# Mutating a minibinder against ribosomal protein bS6

The target, small ribosomal subunit protein bS6: MEKVMNSYESLFIVDLSNGEDAAKETVTKFTTLIAENGEIIDVADWGKRHLAYPINDMNEGYYTVVTFKAPADFIAELDRLFNIDEAIMRKLVIRLEHEPTAKPAVAEPIAEAAEETAEAPVAAEAAADAE

Our starting binder, a helical protein of 78 residues: SEYANESPETKRRRLKLLLGVFLPGPEDEERAKAENTPIAKLLYEIAKKSGGNPIKFAEKLPVEEQVKIYDAQMDFIQ

The predicted pose of the binder on its target:
């Protein structure tokens, strides 16, 4: 039985307390996880960047954006693993309405985490509503 | 620099990601309000306007303004 593949994009920010090389290892951990459970379309390595506001008294984090396809049930597992890893400062997964490309010209209309489908409520729930 | 080649559509989508990951919890609100970063300023504006959904609020901005905010945030941290 073939699983239905949905399109997603995730931004996650890794703690830099143990240096940039340790942060890159964490990034590799999650991109490998995604590749094992789906298909990576693009990885945008934004690298070390300033945070919009301090988190855990840190002013910088290591940013990565991954565009990928995966079954919806993987998204709950990805979110769970993000939450367990203490190196992840922040994370968000959004579902895309259109198939992503390396040049995603079509992904804008309504790909909102706040309007996420039922199969992805745990992925962005705390971030979107836990205000 | 590398983000300079992103299309406006990609920048708009990624602005929404940035807004989402920086949604403040109760303990973050004072820090987010006090910061001068483009994203923190936008989050403060959203809270001031009755705490609407930040992604929906950003979508209502002109495309050019969304791109300017994204570029400013990306330039600010370089």
């Amino acid at each position: 039985m073939e699983k239905v593949m949905n399109s997603y994009e995730s931004l996650f920010i890794v703690d830099l307390s143990n240096g940039e090389d340790a942060a890159k290892e964490t990034v590799t951990k999650f991109t490998t996880l995604i590749a094992e459970n789906g298909e990576i379309i693009d990885v945008a390595d934004w690298g070390k960047r300033h945070l919009a506001y301090p988190i855990n008294d840190m002013n910088e984090g290591y940013y990565t954006v991954v565009t990928f396809k995966a079954p919806a049930d993987f998204i709950a597992e990805l979110d769970r693993l993000f939450n367990i890893d203490e190196a992840i400062m922040r994370k968000l997964v959004i579902r895309l309405e259109h198939e992503p490309t390396a040049k995603p010209a079509v992904a804008e209309p309504i790909a909102e985490a706040a309007e996420e489908t039922a199969e992805a409520p745990v992925a962005a729930e705390a971030a979107a509503d836990a205000e | 620099s590398e983000y300079a080649n992103e299309s406006p559509e990609t920048k708009r989508r990624r602005l929404k990601l940035l807004l989402g990951v920086f949604l403040p919890g109760p303990e973050d609100e004072e820090r987010a309000k006090a910061e001068n970063t483009p994203i923190a300023k936008l989050l403060y504006e959203i809270a001031k306007k009755s705490g609407g959904n930040p992604i929906k609020f950003a979508e209502k901005l002109p495309v050019e303004e969304q791109v300017k905010i994204y570029d400013a945030q990306m330039d600010f941290i370089q």

Let's look at the site. The target's strands offer hydrophobic L11, I13 and L92, aromatic W46 and Y63, acidic E9 and D42, and basic R49 and R90. Beside them runs a loop, L51 to I55. The binder lays its first helix across the strands, meets the loop with its second and third, and brings its fifth to the target's W46, R49 and H50.

All structures and binding outcomes here are computed, not measured. Each trial mutates the binder and compares it with the best version so far, the working design.

## Trial 1: E29→Y

We begin in helix 2, where E29 has no steady contact with the target. Relative to the start, predicted binding improves greatly, and this becomes the working design.

The tyrosine makes no steady contact either, but the pose shifts. Binder E2 gains a salt bridge to target R49, binder D28 hydrogen-bonds to target Y53, and binder R31 approaches the like-charged target R90. The benefit is presumably indirect.

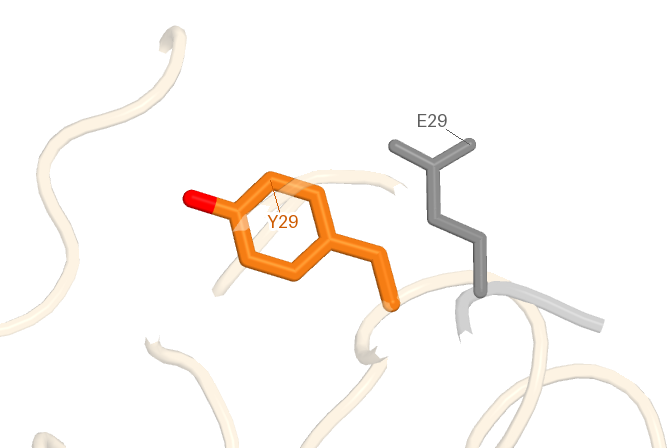
E29→Y with no target residue near enough to draw; close-ups show old side chains gray, new ones orange and target residues blue. In every panel, a dashed line is a polar contact in that particular model; some don't hold up in repeat predictions, and the text doesn't count them.

## Trial 2: I77→R

I77, in helix 5, packs against the target's R49, H50 and Y63, and shares a backbone hydrogen bond with H50. The model says arginine here weakens the interface severely, so isoleucine stays.

No reliable pose emerges, leaving no new contacts to inspect. Plausibly, a positive charge is unwelcome beside target R49.

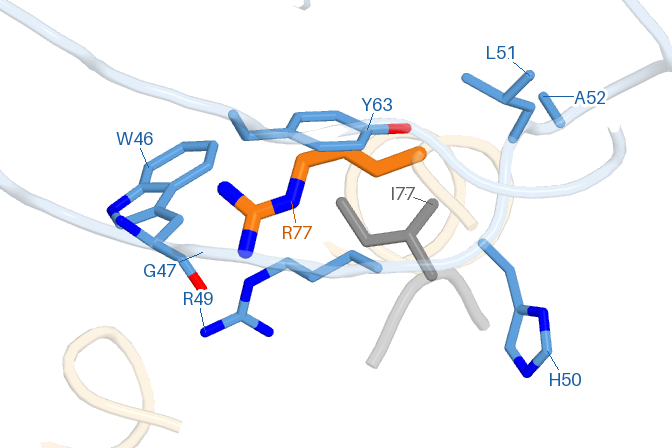
I77→R overlaid on the earlier pose, near target R49, H50 and Y63.

## Trial 3: E2→D + P24→G + A72→M

E2 holds that salt bridge to target R49, loop residue P24 grazes target Y53 and R90, and A72 in helix 5 has no lasting contact. When this trio is modeled, the complex is stabilized, and we keep all three.

None of the new residues steadily touches the target. The pose shifts, packing binder D28 against target Y53 and binder I39 against target A52. We can't credit any one mutation, but the bridge to R49 appears dispensable.

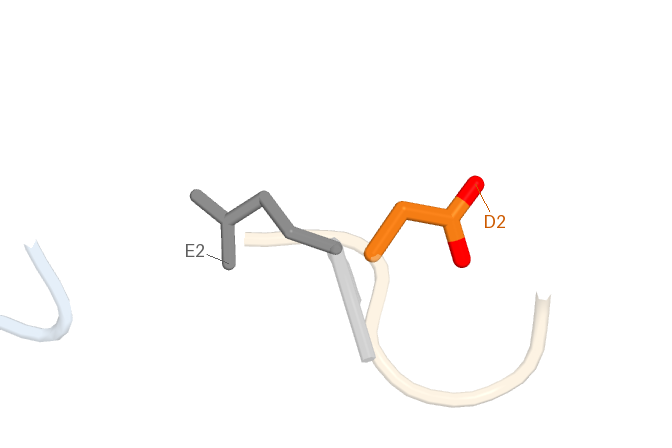
E2→D, with no target residue close enough to show.

## Trial 4: R31→I + L42→I + I77→F

R31 in helix 2 rests on target Y53, near target R90. L42 in helix 3 makes no steady contact, and I77 sits by target R49, H50 and Y63. Predicted binding deteriorates, and we discard the set.

I31 still meets Y53 without the charge repulsion, I42 stays off the interface, and F77 reaches target L51 and A52. Those contacts look reasonable and don't explain the loss.

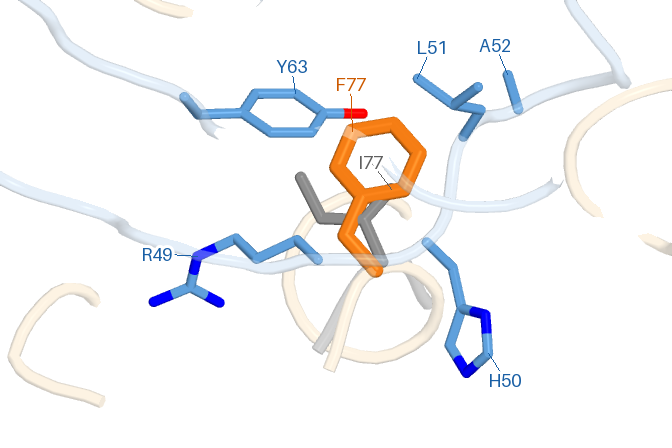
I77→F among target R49, H50, L51, A52 and Y63.

## Trial 5: R13→Y + F22→Y + L43→V

In helix 1, R13 pairs with target E9 and leans on target L96, while F22 nestles among target I13, L51, A52, Y53 and Y63. L43 in helix 3 brushes A52. The model gives a far weaker interface, so nothing carries forward.

The pose shifts, Y13 lacks the salt bridge, and V43 loses touch. Y22 gains hydrogen bonds to A52's backbone and Y63 but leaves I13. Its hydroxyl may suit this greasy pocket poorly, though the mutations aren't separated.

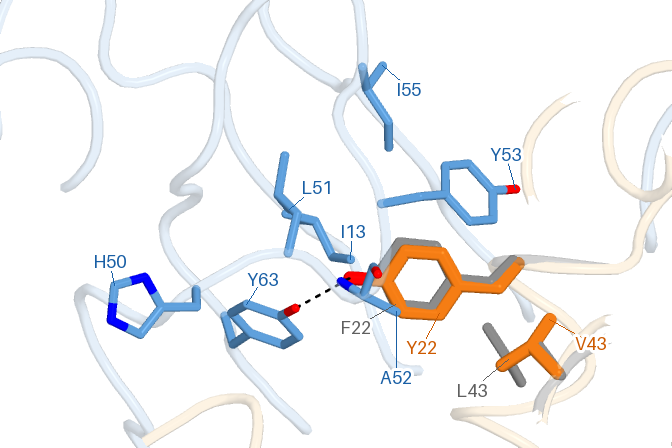
F22→Y + L43→V, with target I13, A52, Y53 and Y63.

## Trial 6: V21→W

V21, in helix 1, packs against target L11, R90 and K91, and its backbone hydrogen-bonds to R90. With tryptophan modeled, the complex is strongly destabilized, and we keep valine.

The big ring reaches target I13, Y63 and the loop, the pocket binder F22 occupies. As the pose shifts, F22 loses I13, binder L18 loses target L11, and binder R14 loses target W46. Tryptophan probably buys its contacts by displacing its neighbors.

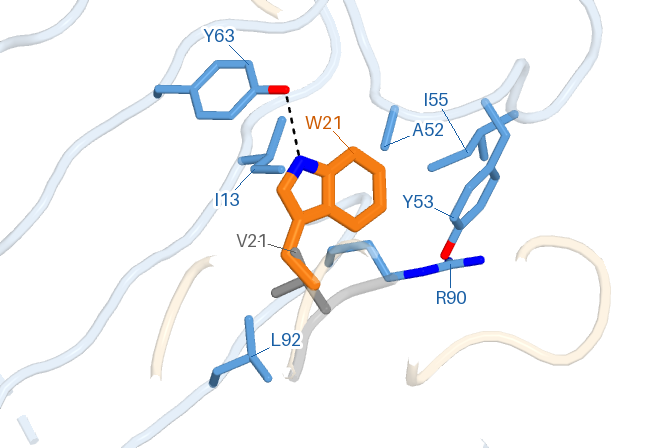
V21→W beside target I13, Y53, Y63 and R90.

## Trial 7: E9→D + L43→F + F57→L

The binder's own E9, in helix 1, and F57, in helix 4, have no steady target contacts; L43 skims target A52. Computed binding gets worse, and the working design stands.

The pose shifts, and none of the replacements holds a contact. Altered packing within the binder could be responsible, but the interface offers no clear answer.

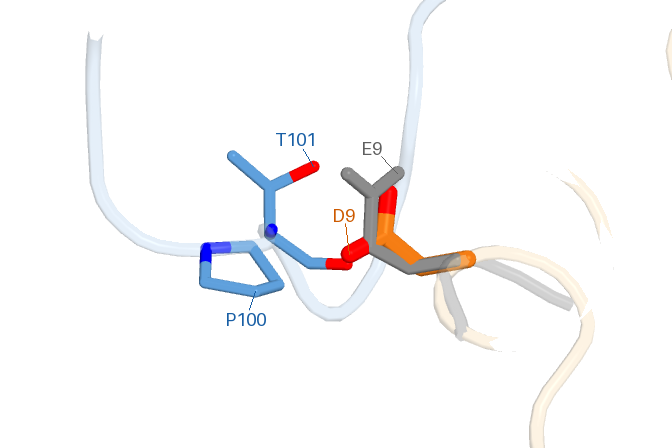
Binder E9→D, with target P100 and T101.

## Trial 8: Y3→W + I39→A + D75→E

I39 in helix 3 packs against target A52. Y3, near the N terminus, and D75, in helix 5, lack steady contacts. The model says these mutations strengthen the interface, and all three join the working design.

W3 grazes target R49, A39 still meets A52, and E75 stays clear. In the shifted pose, binder L43, Y70 and Q78 engage target A52, W46 and H50 respectively, while binder L18 leaves target L11. Perhaps the smaller alanine lets the loop settle closer, but it isn't tested alone.

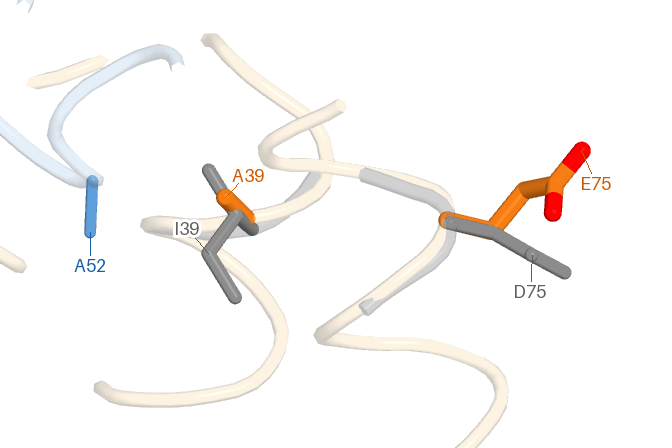
I39→A + D75→E, with target A52.

## Trial 9: L18→M + E35→R + A40→S

L18 in helix 1 lies against target W46, loop residue E35 against target Y53 and P54, and A40 in helix 3 just reaches target A52. The modeled complex is essentially unaffected, so we don't adopt these.

Each replacement keeps the same partners despite a pose shift. Since position 35 accepts a charge reversal, its packing likely matters more than its charge.

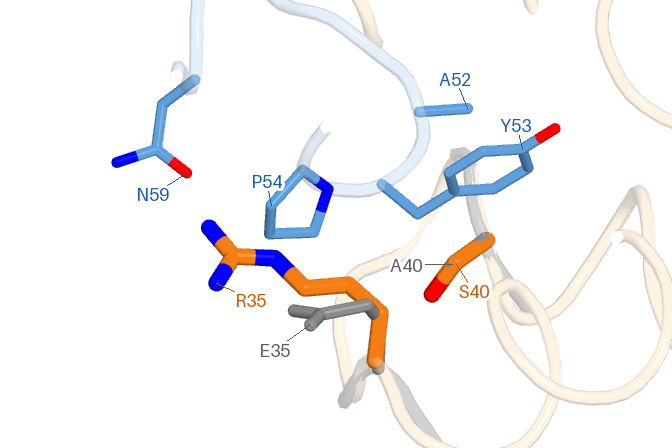
E35→R + A40→S near target A52, Y53 and P54.

## Trial 10: K16→V + K56→I + Q78→H

K16 in helix 1 brushes target L92, K56 in helix 4 has no steady partner, and terminal Q78 hydrogen-bonds to target H50 through its backbone. Predicted binding holds about level, and the working design stays.

V16 lightly touches target L92 and I94, I56 remains uninvolved, and H78 only skims target R49 and H50. These positions seem peripheral.

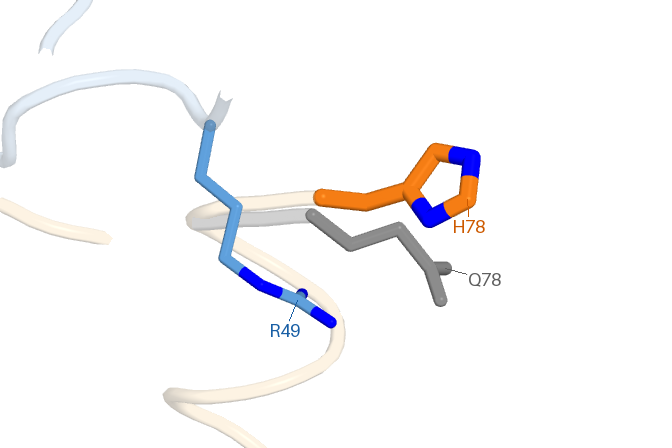
Q78→H next to target R49.

## Trial 11: A40→E + K56→I + Y70→R

A40 lies at the edge of target A52, K56 is off the interface, and Y70 in helix 5 packs against target W46. The model says the interface weakens drastically, and we drop the set.

There is no trustworthy pose. K56→I was tolerated in the previous trial, so suspicion falls on the new charges, one beside the target's loop and one replacing an aromatic contact.

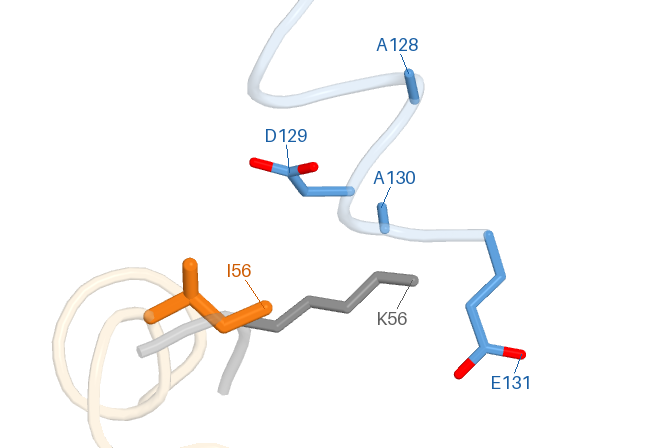
K56→I overlaid on the earlier pose, with target A128 to E131.

## Trial 12: I77→Q

I77 now packs against target R49 and Y63, with its backbone bond to target H50. When glutamine is modeled, the complex is about as stable as before, and isoleucine remains.

In a shifted pose, Q77 keeps the backbone bond, meets target A52 and hydrogen-bonds to Y63. So polarity is tolerated, which suggests arginine's trouble was charge or length.

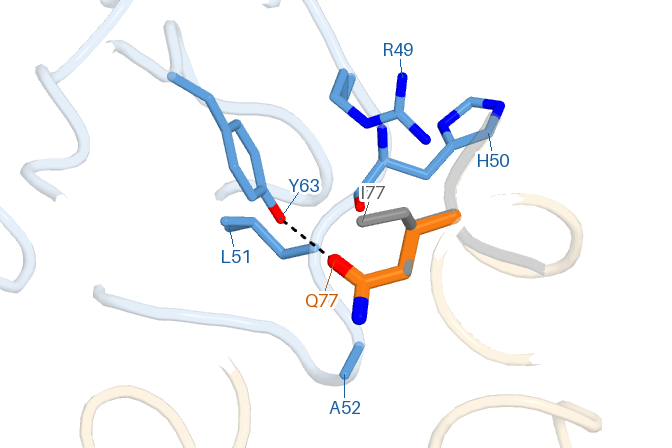
I77→Q among target R49, H50, A52 and Y63.

## Trial 13: F22→M + E59→Q + Q73→K

F22 fills its pocket between the target's strands and loop. E59 in helix 4 has no steady contact, and Q73 in helix 5 grazes target A52. Predicted binding declines, so we keep the working design.

M22 holds target Y53 and touches I55, but gives up I13, L51, A52 and Y63. Neither Q59 nor K73 engages the target. An underfilled pocket is the likeliest cause, though unproven.

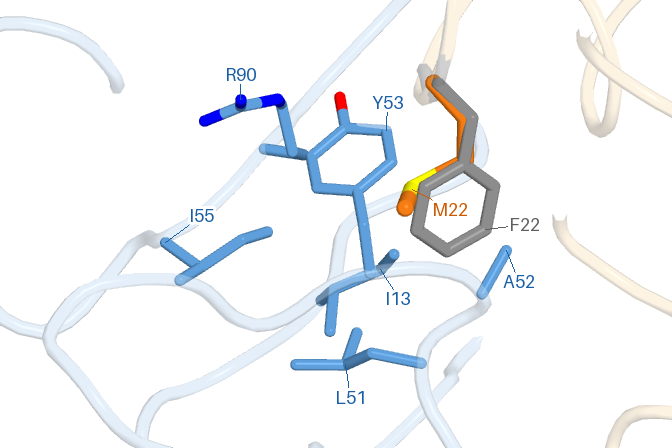
F22→M with target I13, L51, Y53 and I55.

## Trial 14: R13→A + R31→K + Q78→H

R13 bridges to target E9, R31 rests on target Y53, and Q78 bonds to target H50. The model leaves the interface about as strong, and we carry nothing forward.

K31 behaves like arginine, H78 makes only glancing contact, and A13 loses the salt bridge. That bridge appears optional, perhaps because binder R14 also pairs with target E9.

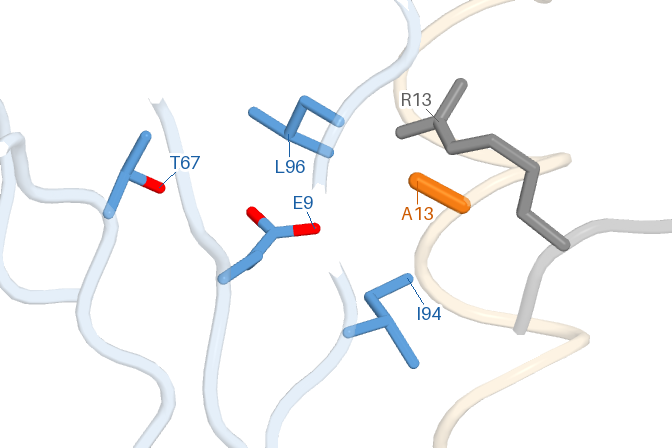
R13→A facing target E9, I94 and L96.

## Trial 15: R14→K + F22→Q + A32→R

R14 in helix 1 bridges to target E9 and D42 and packs against target W46 and V65. F22 occupies its pocket, and A32 in helix 2 meets target Y53. The modeled complex is sharply destabilized, and we reject the set.

The binder adopts a different pose. K14 retains only W46, Q22 only its backbone bond to Y53, and R32 still touches Y53. Losing both salt bridges and the pocket packing probably explains this, in unknown proportions.

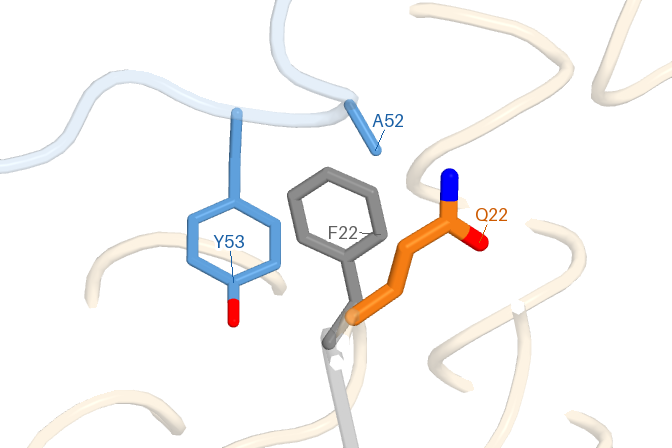
F22→Q beside target A52 and Y53.

## Trial 16: R13→K + K16→L + R31→Y

R13 contacts target E9 and L96, K16 skims target L92, and R31 lies on target Y53. Computed binding deteriorates steeply, and the working design is retained.

K13 loses contact, while L16 and Y31 still meet L92 and Y53. The pose shifts, breaking binder R14's bridge to target D42. Since alanine was tolerated at 13, that wider disturbance is the better suspect, though its source is unclear.

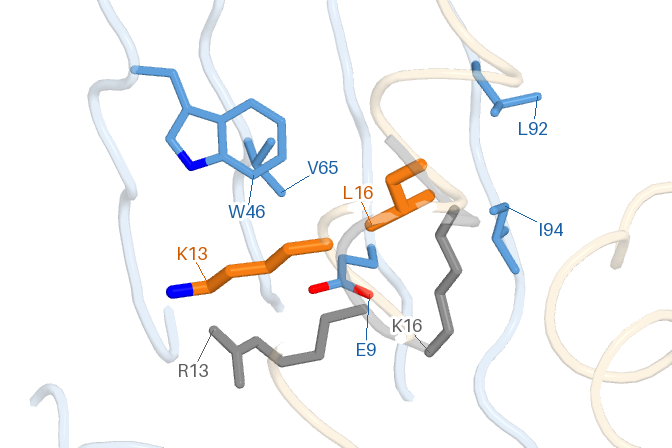
R13→K + K16→L, with target E9, L92 and I94.

## Trial 17: Q73→L

Q73 only brushes target A52. The model says leucine leaves the interface roughly intact, so glutamine stays.

L73 makes no steady contact, and binder L43 and Y70 slip off target A52 and W46. These contacts seem to contribute little individually.

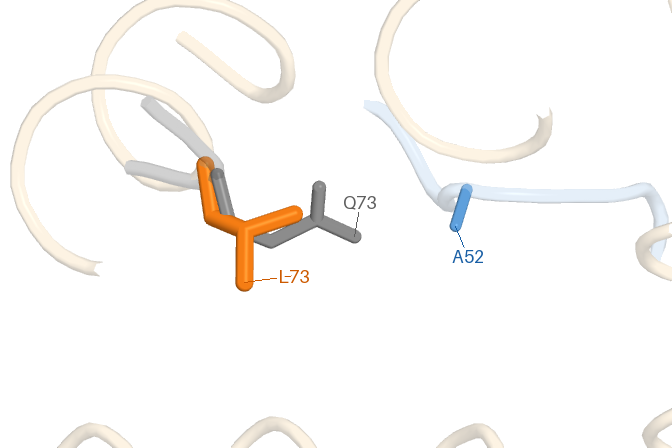
Q73→L near target A52.

## What this target wants

The best design overall comes from trial 8, carries E2→D + Y3→W + P24→G + E29→Y + I39→A + A72→M + D75→E, and is predicted to bind far better than the start.

Its sequence: SDWANESPETKRRRLKLLLGVFLGGPEDYERAKAENTPAAKLLYEIAKKSGGNPIKFAEKLPVEEQVKIYDMQMEFIQ

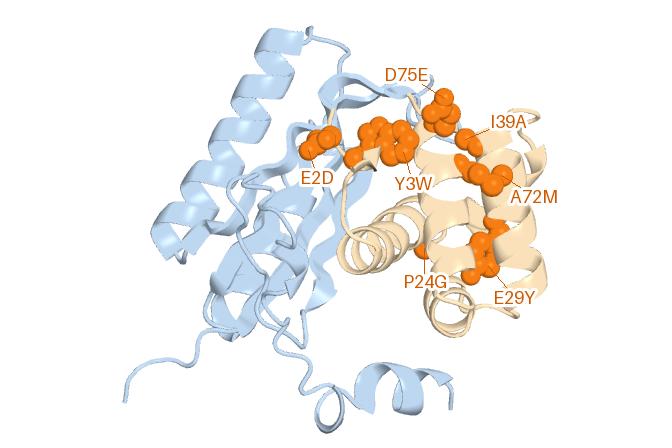
The final complex, with the target pale blue, the binder pale orange and side chains changed from the start as orange spheres.

The predictions favor keeping helix 1's core: arginine at 14 for target E9 and D42, leucine at 17 against target L11, L92 and I94, a compact hydrophobe at 21, and phenylalanine at 22 between target I13 and the loop. Every variant replacing F22 fares worse, though always alongside other mutations; R14 changes only once, in a group, and L17 is untested.

Around that core, the models favor binder D28 pairing with target R90 and Y53, a small residue at 39 facing target A52, and uncharged isoleucine or glutamine at 77 with its backbone bonded to target H50. They disfavor tryptophan at 21, arginine at 77 and, less certainly, the charged pair at 40 and 70. Finally, the largest predicted gain comes from tyrosine at 29, which has no steady target contact, so positions that may tune the pose deserve attention too.